Substitutions in a minibinder against an actinomycete TetR family regulator

The starting design is a 71-residue helical minibinder that lies against a mostly helical surface of its target, a TetR family transcriptional regulator from Actinomycetes. Structures and outcomes alike are computed, so every gain, loss or tie in binding is a computational prediction rather than a measurement.

Target sequence: MTRDVPPRASGTRETGRRPRSDATRNMDLLVAAARTLFDERGTDVPLDEIARRARVGNATLYRNFPSRGDLLVAVYSEEVDAVLGQGAALLETSPPEEALFTWLDLFVVHVATRRPLALAAISHEPDERRGELAERWHAMMRSTMAALLAPAQEAGAVRRDLTAVDLLALTNATALASTDPSDAVRLMHVLRSGVETRSDAHP

Starting design: SGRSAEEILDDLVKNARNPEALIEIAKGLTPEDAVAVQKEYFERGDEGSEDYYFAFFFLFFVLPYYLKHNQ

The two are predicted to dock like this:
């Protein structure tokens, strides 16, 4: 038995990827183009330039994203999902205390870095989609902290008198006090030594 | 600010759909206020309202960036 179907290639994509539906592909292209242009030129980039960069028609852009705010939220939601979603994966590959502090480092960097997309996203009235995202992110934040902190405390690696709220508050305070992302991570390492119950040979 | 974390959180939830009002509230906050309000948010618990979830988004993903770059 041989598979005789010839390969198909797109002039704009790497070979070997499965095709997606046109609607899903167009949304992904628009979000990717928007992210790139927002990083390069700020959030005031004309929407028709985003459509042009994505090689998607203007009518299709406005159908998927009726306002600039809708597109900004879509772009930003991927970044929030990435940060909040990494905690469970870290537990699969790391001891509980390493998973906890690796995730807190990612979170502090996210808070400490420039997020003009977050500010632009709130410049427009929220819609039902943003309500659903906010509820989901609230639940993800609470569940991730519960999943990471309790095992680290049960293992005896982190002092038991800390709450998830304490650690989130300390992490946000660290981000606000830092001068840049590497400074934020350095300060998190100082915080870590204050809350861990183990000593390291070379901290 | 001389306002309690509970008062600030109530104000944020009340105005959670109004970006201009949220930014005006933020202008009156210190970094210490922001941390206190974040703690109050989690200590108060899940109120189950959409406005409470909009306040969460603002408190944890917008306010720290705003304060860092607009103090």
């Amino acid at each position: 038995m041989t598979r005789d179907v010839p390969p198909r290639a797109s002039g704009t994509r790497e070979t070997g990827r499965r095709p997606r539906s046109d609607a899903t592909r167009n949304m992904d292209l628009l979000v990717a183009a928007a992210r790139t242009l927002f990083d390069e030129r700020g959030t005031d980039v004309p929407l028709d330039e985003i459509a042009r960069r994505a090689r998607v028609g203007n009518a299709t852009l406005y159908r998927n994203f009726p306002s600039r705010g809708d597109l900004l939220v879509a772009v930003y939601s991927e970044e929030v999902d990435a940060v909040l979603g990494q905690g469970a994966a870290l537990l699969e590959t790391s001891p509980p205390e390493e998973a906890l502090f690796t995730w807190l480092d990612l979170f502090v960097v996210h808070v400490a870095t420039r997020r003009p997309l977050a500010l632009a996203a709130i410049s427009h009235e929220p819609d039902e989609r943003r309500g659903e995202l906010a509820e989901r992110w609230h639940a993800m934040m609470r569940s991730t902290m519960a999943a990471l902190l309790a095992p680290a405390q049960e293992a005896g690696a982190v002092r038991r008198d800390l709450t998830a709220v304490d650690l989130l508050a300390l992490t946000n305070a660290t981000a606000l006090a830092s001068t840049d992302p590497s400074d934020a991570v350095r300060l998190m390492h100082v915080l870590r030594s204050g809350v861990e119950t183990r000593s390291d040979a070379h901290p | 600010s001389g306002r309690s974390a509970e008062e600030i959180l109530d104000d944020l939830v009340k105005n959670a759909r109004n970006p201009e009002a949220l930014i005006e509230i933020a202008k009156g906050l210190t970094p210490e206020d922001a941390v206190a309000v974040q703690k109050e948010y989690f200590e108060r618990g899940d109120e189950g309202s959409e406005d409470y979830y909009f306040a969460f988004f603002f408190l944890f993903f917008v306010l720290p960036y705003y304060l860092k770059h607009n103090q």

Binder helix 4 lays a row of aromatic side chains across the target, including Y53 against target H138 and F57 against target W137. Helix 3 runs beside target V165 to A173, with a salt bridge from binder K39 to target D166, and helix 2 touches target I122. This design serves as the current lead until a candidate outranks it.

The first candidate, Y53F, is strongly disfavored by the calculation. In helix 4, Y53 rests against target A134, E135 and H138, whereas the phenylalanine variant cannot be placed reliably. The hydroxyl may suit these partly polar surroundings, although no hydrogen bond is seen to explain the result.

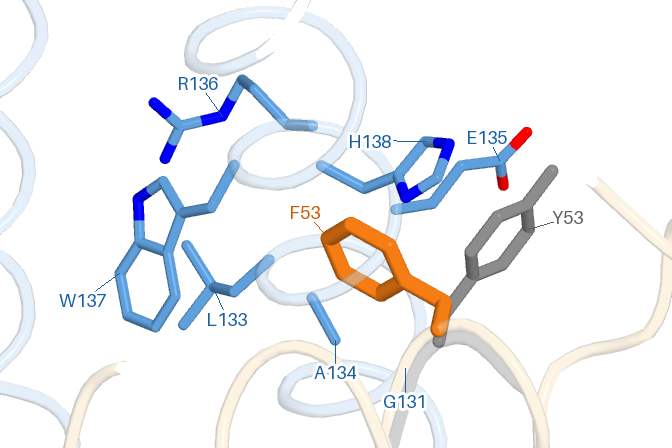
Y53F overlaid on the earlier pose near target A134, E135 and H138, with the old side chain gray, the new one orange and target residues blue. Here and below, any dashes link polar atoms that lie close in one sampled model; the text goes by what most predictions agree on, which may be fewer bonds.

E50I, also in helix 4, is predicted to weaken binding greatly. The glutamate touches only target G131, yet a branched hydrocarbon in its place leaves the binding mode uncertain. That modest contact does not account for so large a loss.

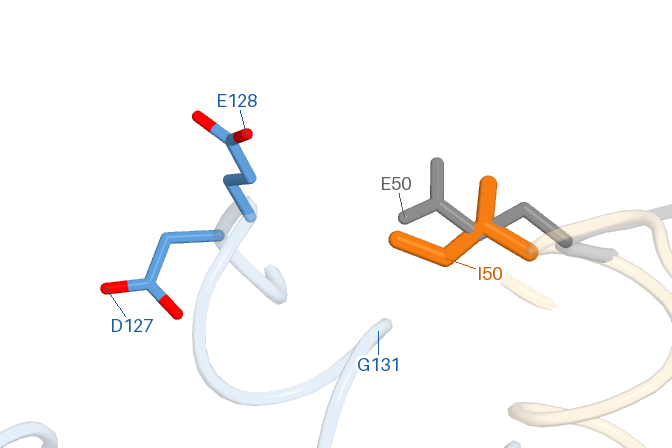
E50I overlaid on the earlier pose near target D127, E128 and G131.

F42W, in helix 3, ranks higher. The phenylalanine contacts target R142, V165 and L168. Tryptophan keeps these, reaches target M141, M145 and A164, and makes a backbone hydrogen bond with R142. The larger ring probably fills this mostly nonpolar pocket better, although binder Y65 loses target P116 and L119. This candidate becomes the current lead.

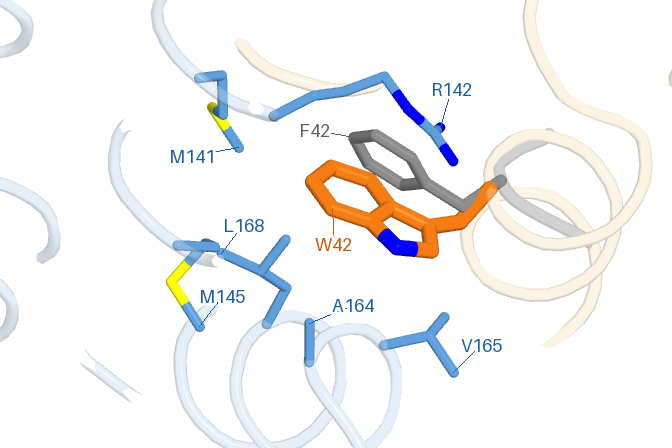
F42W among target M141, R142, M145, A164, V165 and L168.

Combining Y53F, F57E and F61Y in helix 4 gives a design far less likely to bind, by the model, with no dependable placement. In the lead, F57 meets target L117, A121 and W137, and F61 meets target V80, F107 and H110. A carboxylate seems ill suited to such nonpolar company, but Y53F was already damaging alone, so blame cannot be apportioned.

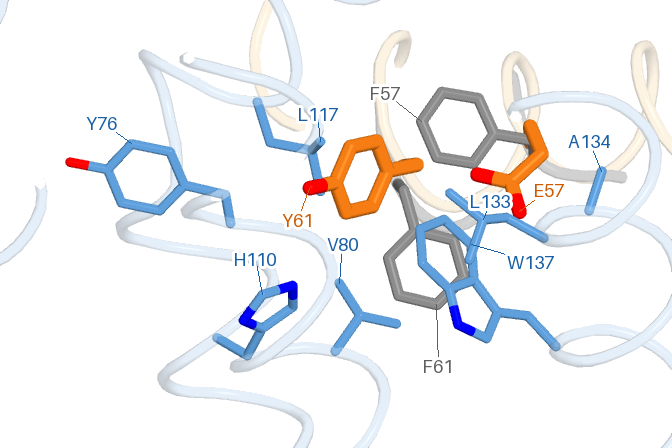
F57E and F61Y overlaid on the earlier pose near target V80, H110, L117 and W137.

E50A ranks far lower. Shortening the side chain that meets target G131 leaves the complex poorly defined. Since isoleucine fares similarly, the cause may be loss of polarity or charge rather than size.

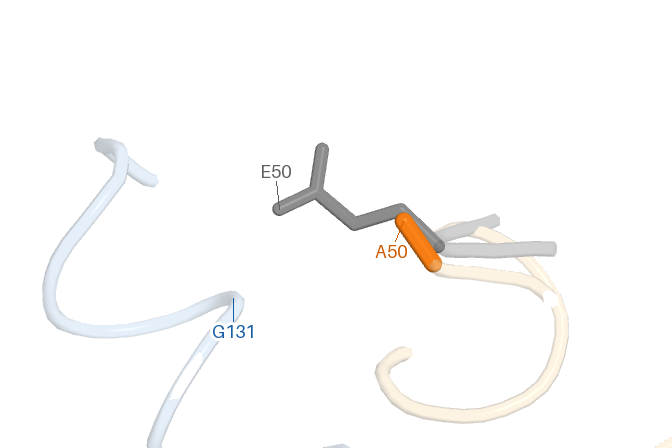
E50A overlaid on the earlier pose beside target G131.

F54L, in helix 4, is predicted to strengthen binding. Leucine covers the same target residues as phenylalanine, P126, R130 and G131, and may fit more easily where the target loop joins a helix. Elsewhere, binder K68 gains a hydrogen bond to the backbone of target A175, while binder P64 loses target L176. The current lead now carries F42W and F54L.

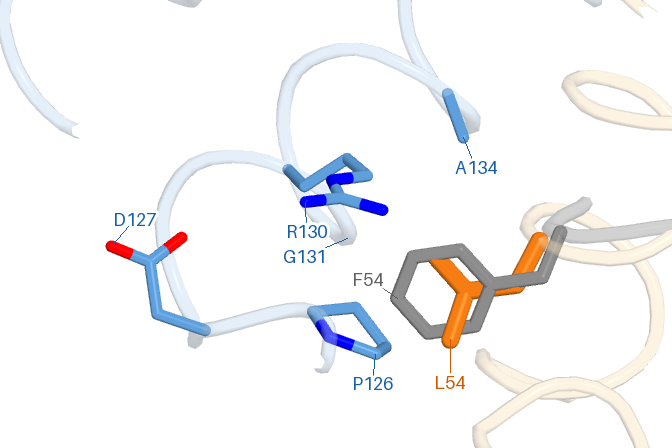
F54L beside target P126, R130 and G131.

The calculation heavily disfavors E50Q, L54D and F57T together. Q50 keeps target G131 and hydrogen-bonds to its backbone, but D54 loses target P126 and only grazes R130, G131 and A134. T57 gives up target L117 and A121 and scarcely reaches W137. Helix 2 also loses target I122. Reduced nonpolar coverage is a plausible cause, though no substitution is isolated.

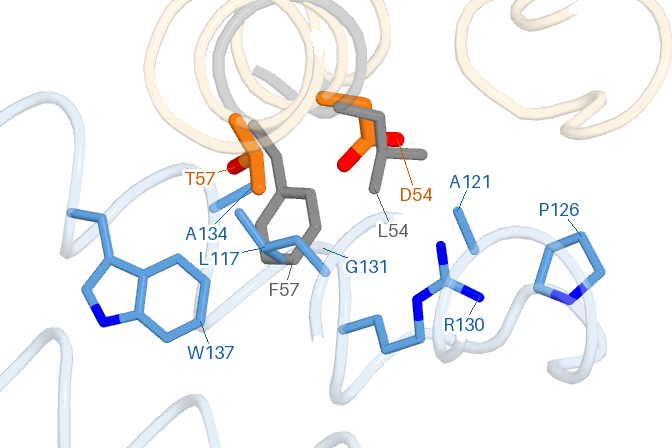
L54D and F57T near target L117, A121, P126, R130 and W137.

A candidate with Q38I and Y41E in helix 3 and D46M in the following loop is much less likely to bind, by the model. In the lead, Q38 hydrogen-bonds to target N172 and Y41 to target H138, which D46 just brushes. The variant has no trustworthy binding mode. Isoleucine cannot make the glutamine's bond and glutamate lacks the tyrosine's ring, so either could contribute.

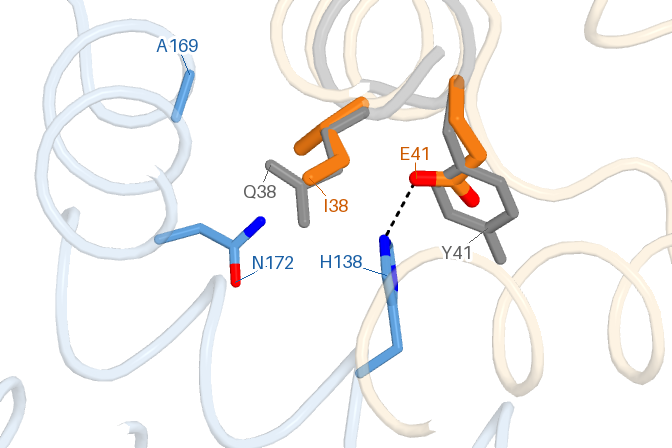
Q38I and Y41E near target H138, A169 and N172.

P19A, in helix 2, leaves predicted binding about the same. Alanine retains target I122 and H124 but loses E125, suggesting that the proline ring adds little at this edge. It is not carried forward.

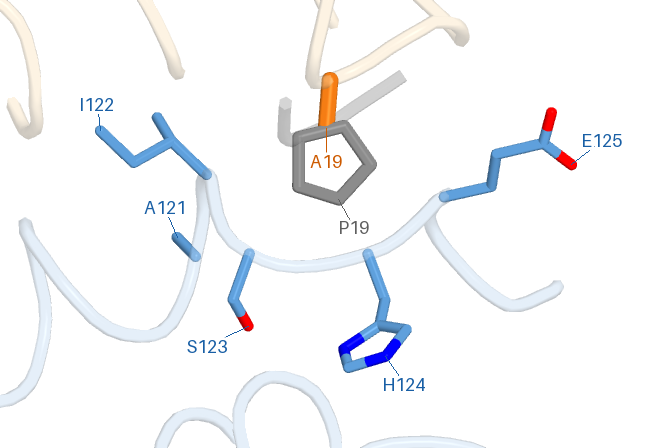
P19A beside target I122, H124 and E125.

I23K, in the same helix, ranks level with the current lead. The isoleucine touches target I122, while lysine finds no lasting partner. Binder F57 picks up target I122 and Y76, perhaps compensating, although contacts with target A121 and A118 are lost. The lead stands.

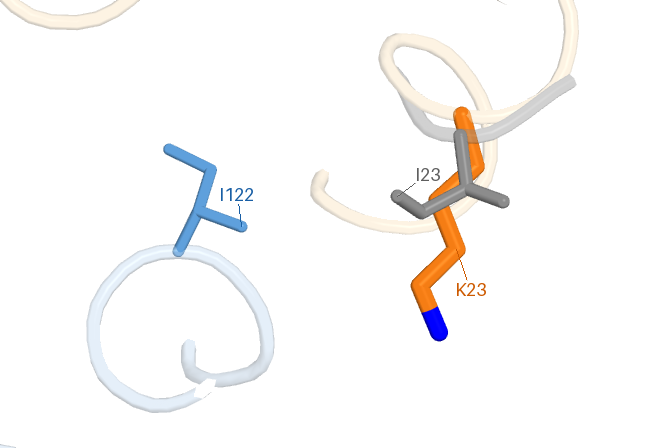
I23K near target I122.

V62Y, in helix 4, is neither favored nor disfavored by the calculation. Tyrosine keeps the valine's contact with target A118 and extends to I122. Binder V35 gains target A173, but W42 loses target M145 and A164, and F61 loses target L84. These shifts may cancel, and the lead is unchanged.

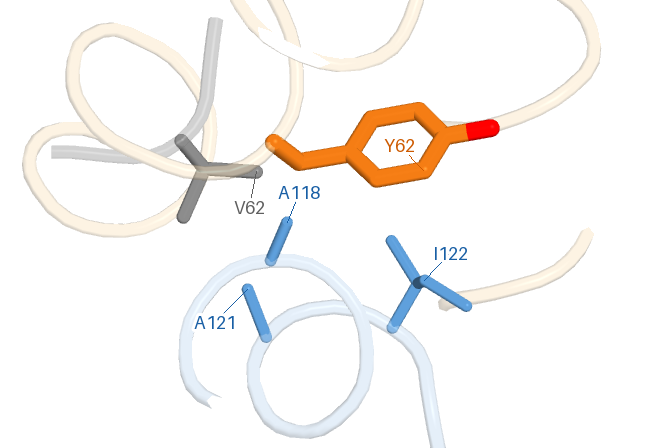
V62Y beside target A118, A121 and I122.

Together, L54F, F60E and V62I in helix 4 are predicted to weaken binding severely, and the model cannot settle on a placement. In the lead, these positions meet target P126, R130 and G131, target M141, and target A118, respectively. L54F restores a tolerated residue and V62I is conservative, so a new charge beside M141 is the likeliest cause, though it is not tested alone.

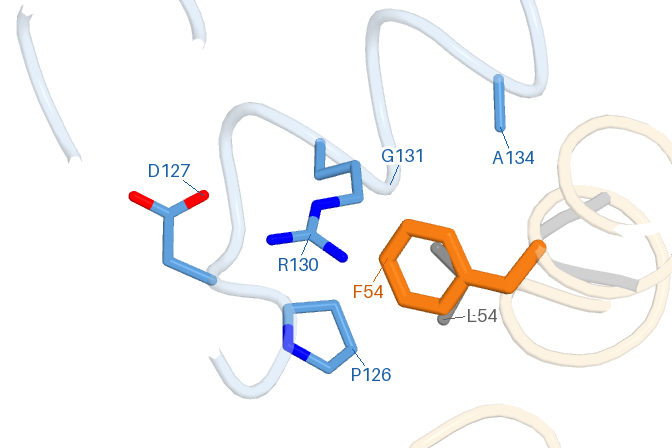
L54F overlaid on the earlier pose near target P126, R130 and G131.

W42E ranks far lower. The tryptophan sits among target M141, R142, M145, A164, V165 and L168, and the glutamate variant has no reliable fit. Despite the nearby arginine, the preference for tryptophan, then phenylalanine, then glutamate suggests that this pocket rewards nonpolar bulk.

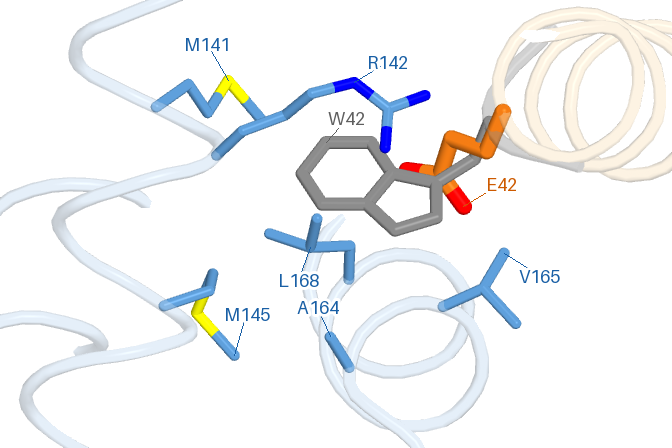
W42E overlaid on the earlier pose among target M141, R142, V165 and L168.

The combination of G45A, A55L and V62Y is favored by the calculation and becomes the current lead. Binder loop residue 45 only skims target R142 before and after, helix 4 residue 55 has no stable target contact in either form, and Y62 trades target A118 for I122. Binder V35, W42 and E43 gain target A173, H138 and V165, respectively, while W42 and F61 lose the same partners as with V62Y alone. Because that single substitution was neutral, the other two may help by steadying the binder's fold, but their roles are not separated.

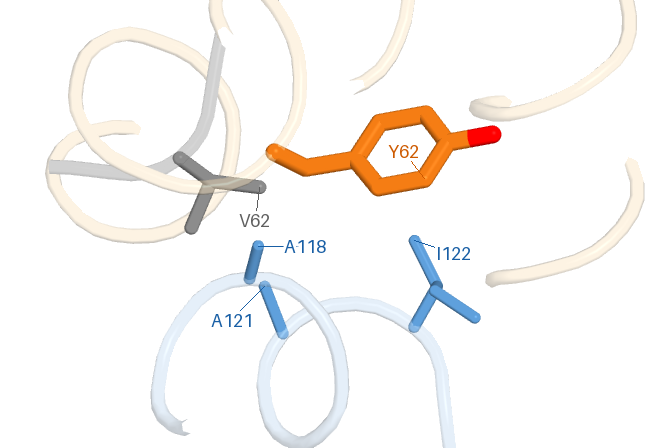
V62Y near target A118, A121 and I122.

Y53A is predicted to weaken binding. Alanine keeps target A134 and E135 but no longer reaches H138, and binder E50 now lies near the like-charged target E135. Both may contribute. The loss is milder than with Y53F, albeit in a different lead, which the contacts do not explain.

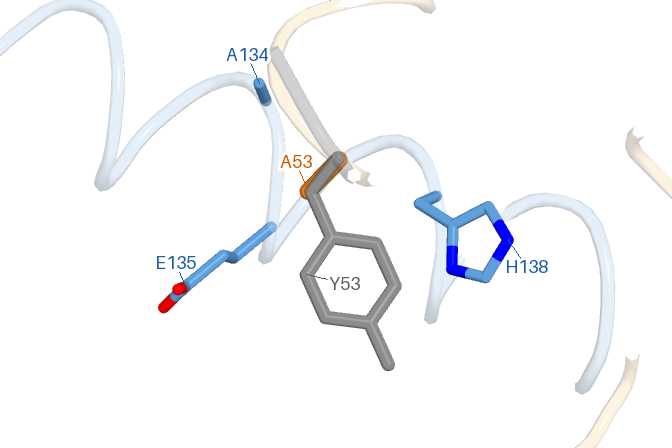
Y53A beside target A134, E135 and H138.

The best design overall carries F42W, G45A, F54L, A55L and V62Y. It ranks far above the starting design, and its interface is modelled with confidence.

Final design: SGRSAEEILDDLVKNARNPEALIEIAKGLTPEDAVAVQKEYWERADEGSEDYYLLFFFLFFYLPYYLKHNQ

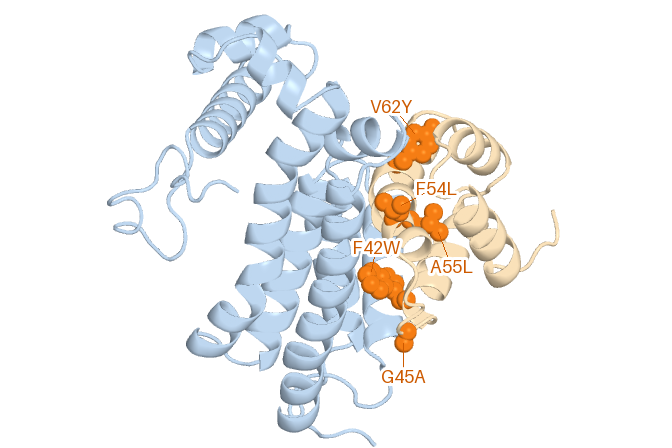
The final complex, with the target pale blue, the binder pale orange and side chains that differ from the start as orange spheres.

For this target, the predictions favor a broad nonpolar face on binder helix 4, supported by helix 3. The clearest preferences are tryptophan at binder position 42, against target M141, R142, V165 and L168; leucine at 54, against target P126, R130 and G131; and tyrosine at 53, beside target H138. Position 50 favors glutamate over isoleucine or alanine, although it makes no close contact in the final model.

Binder F56, F57 and F61 surround target W137, while Y41, F60, the K39 salt bridge and the K68 hydrogen bond extend the interface, though none of these is tested alone. Positions 19, 23 and 62 tolerate the single substitutions tried. The predictions argue against glutamate at 42 and, on the weaker evidence of combined substitutions, against acidic or small polar side chains replacing the rings and nonpolar residues at 41, 54, 57 and 60.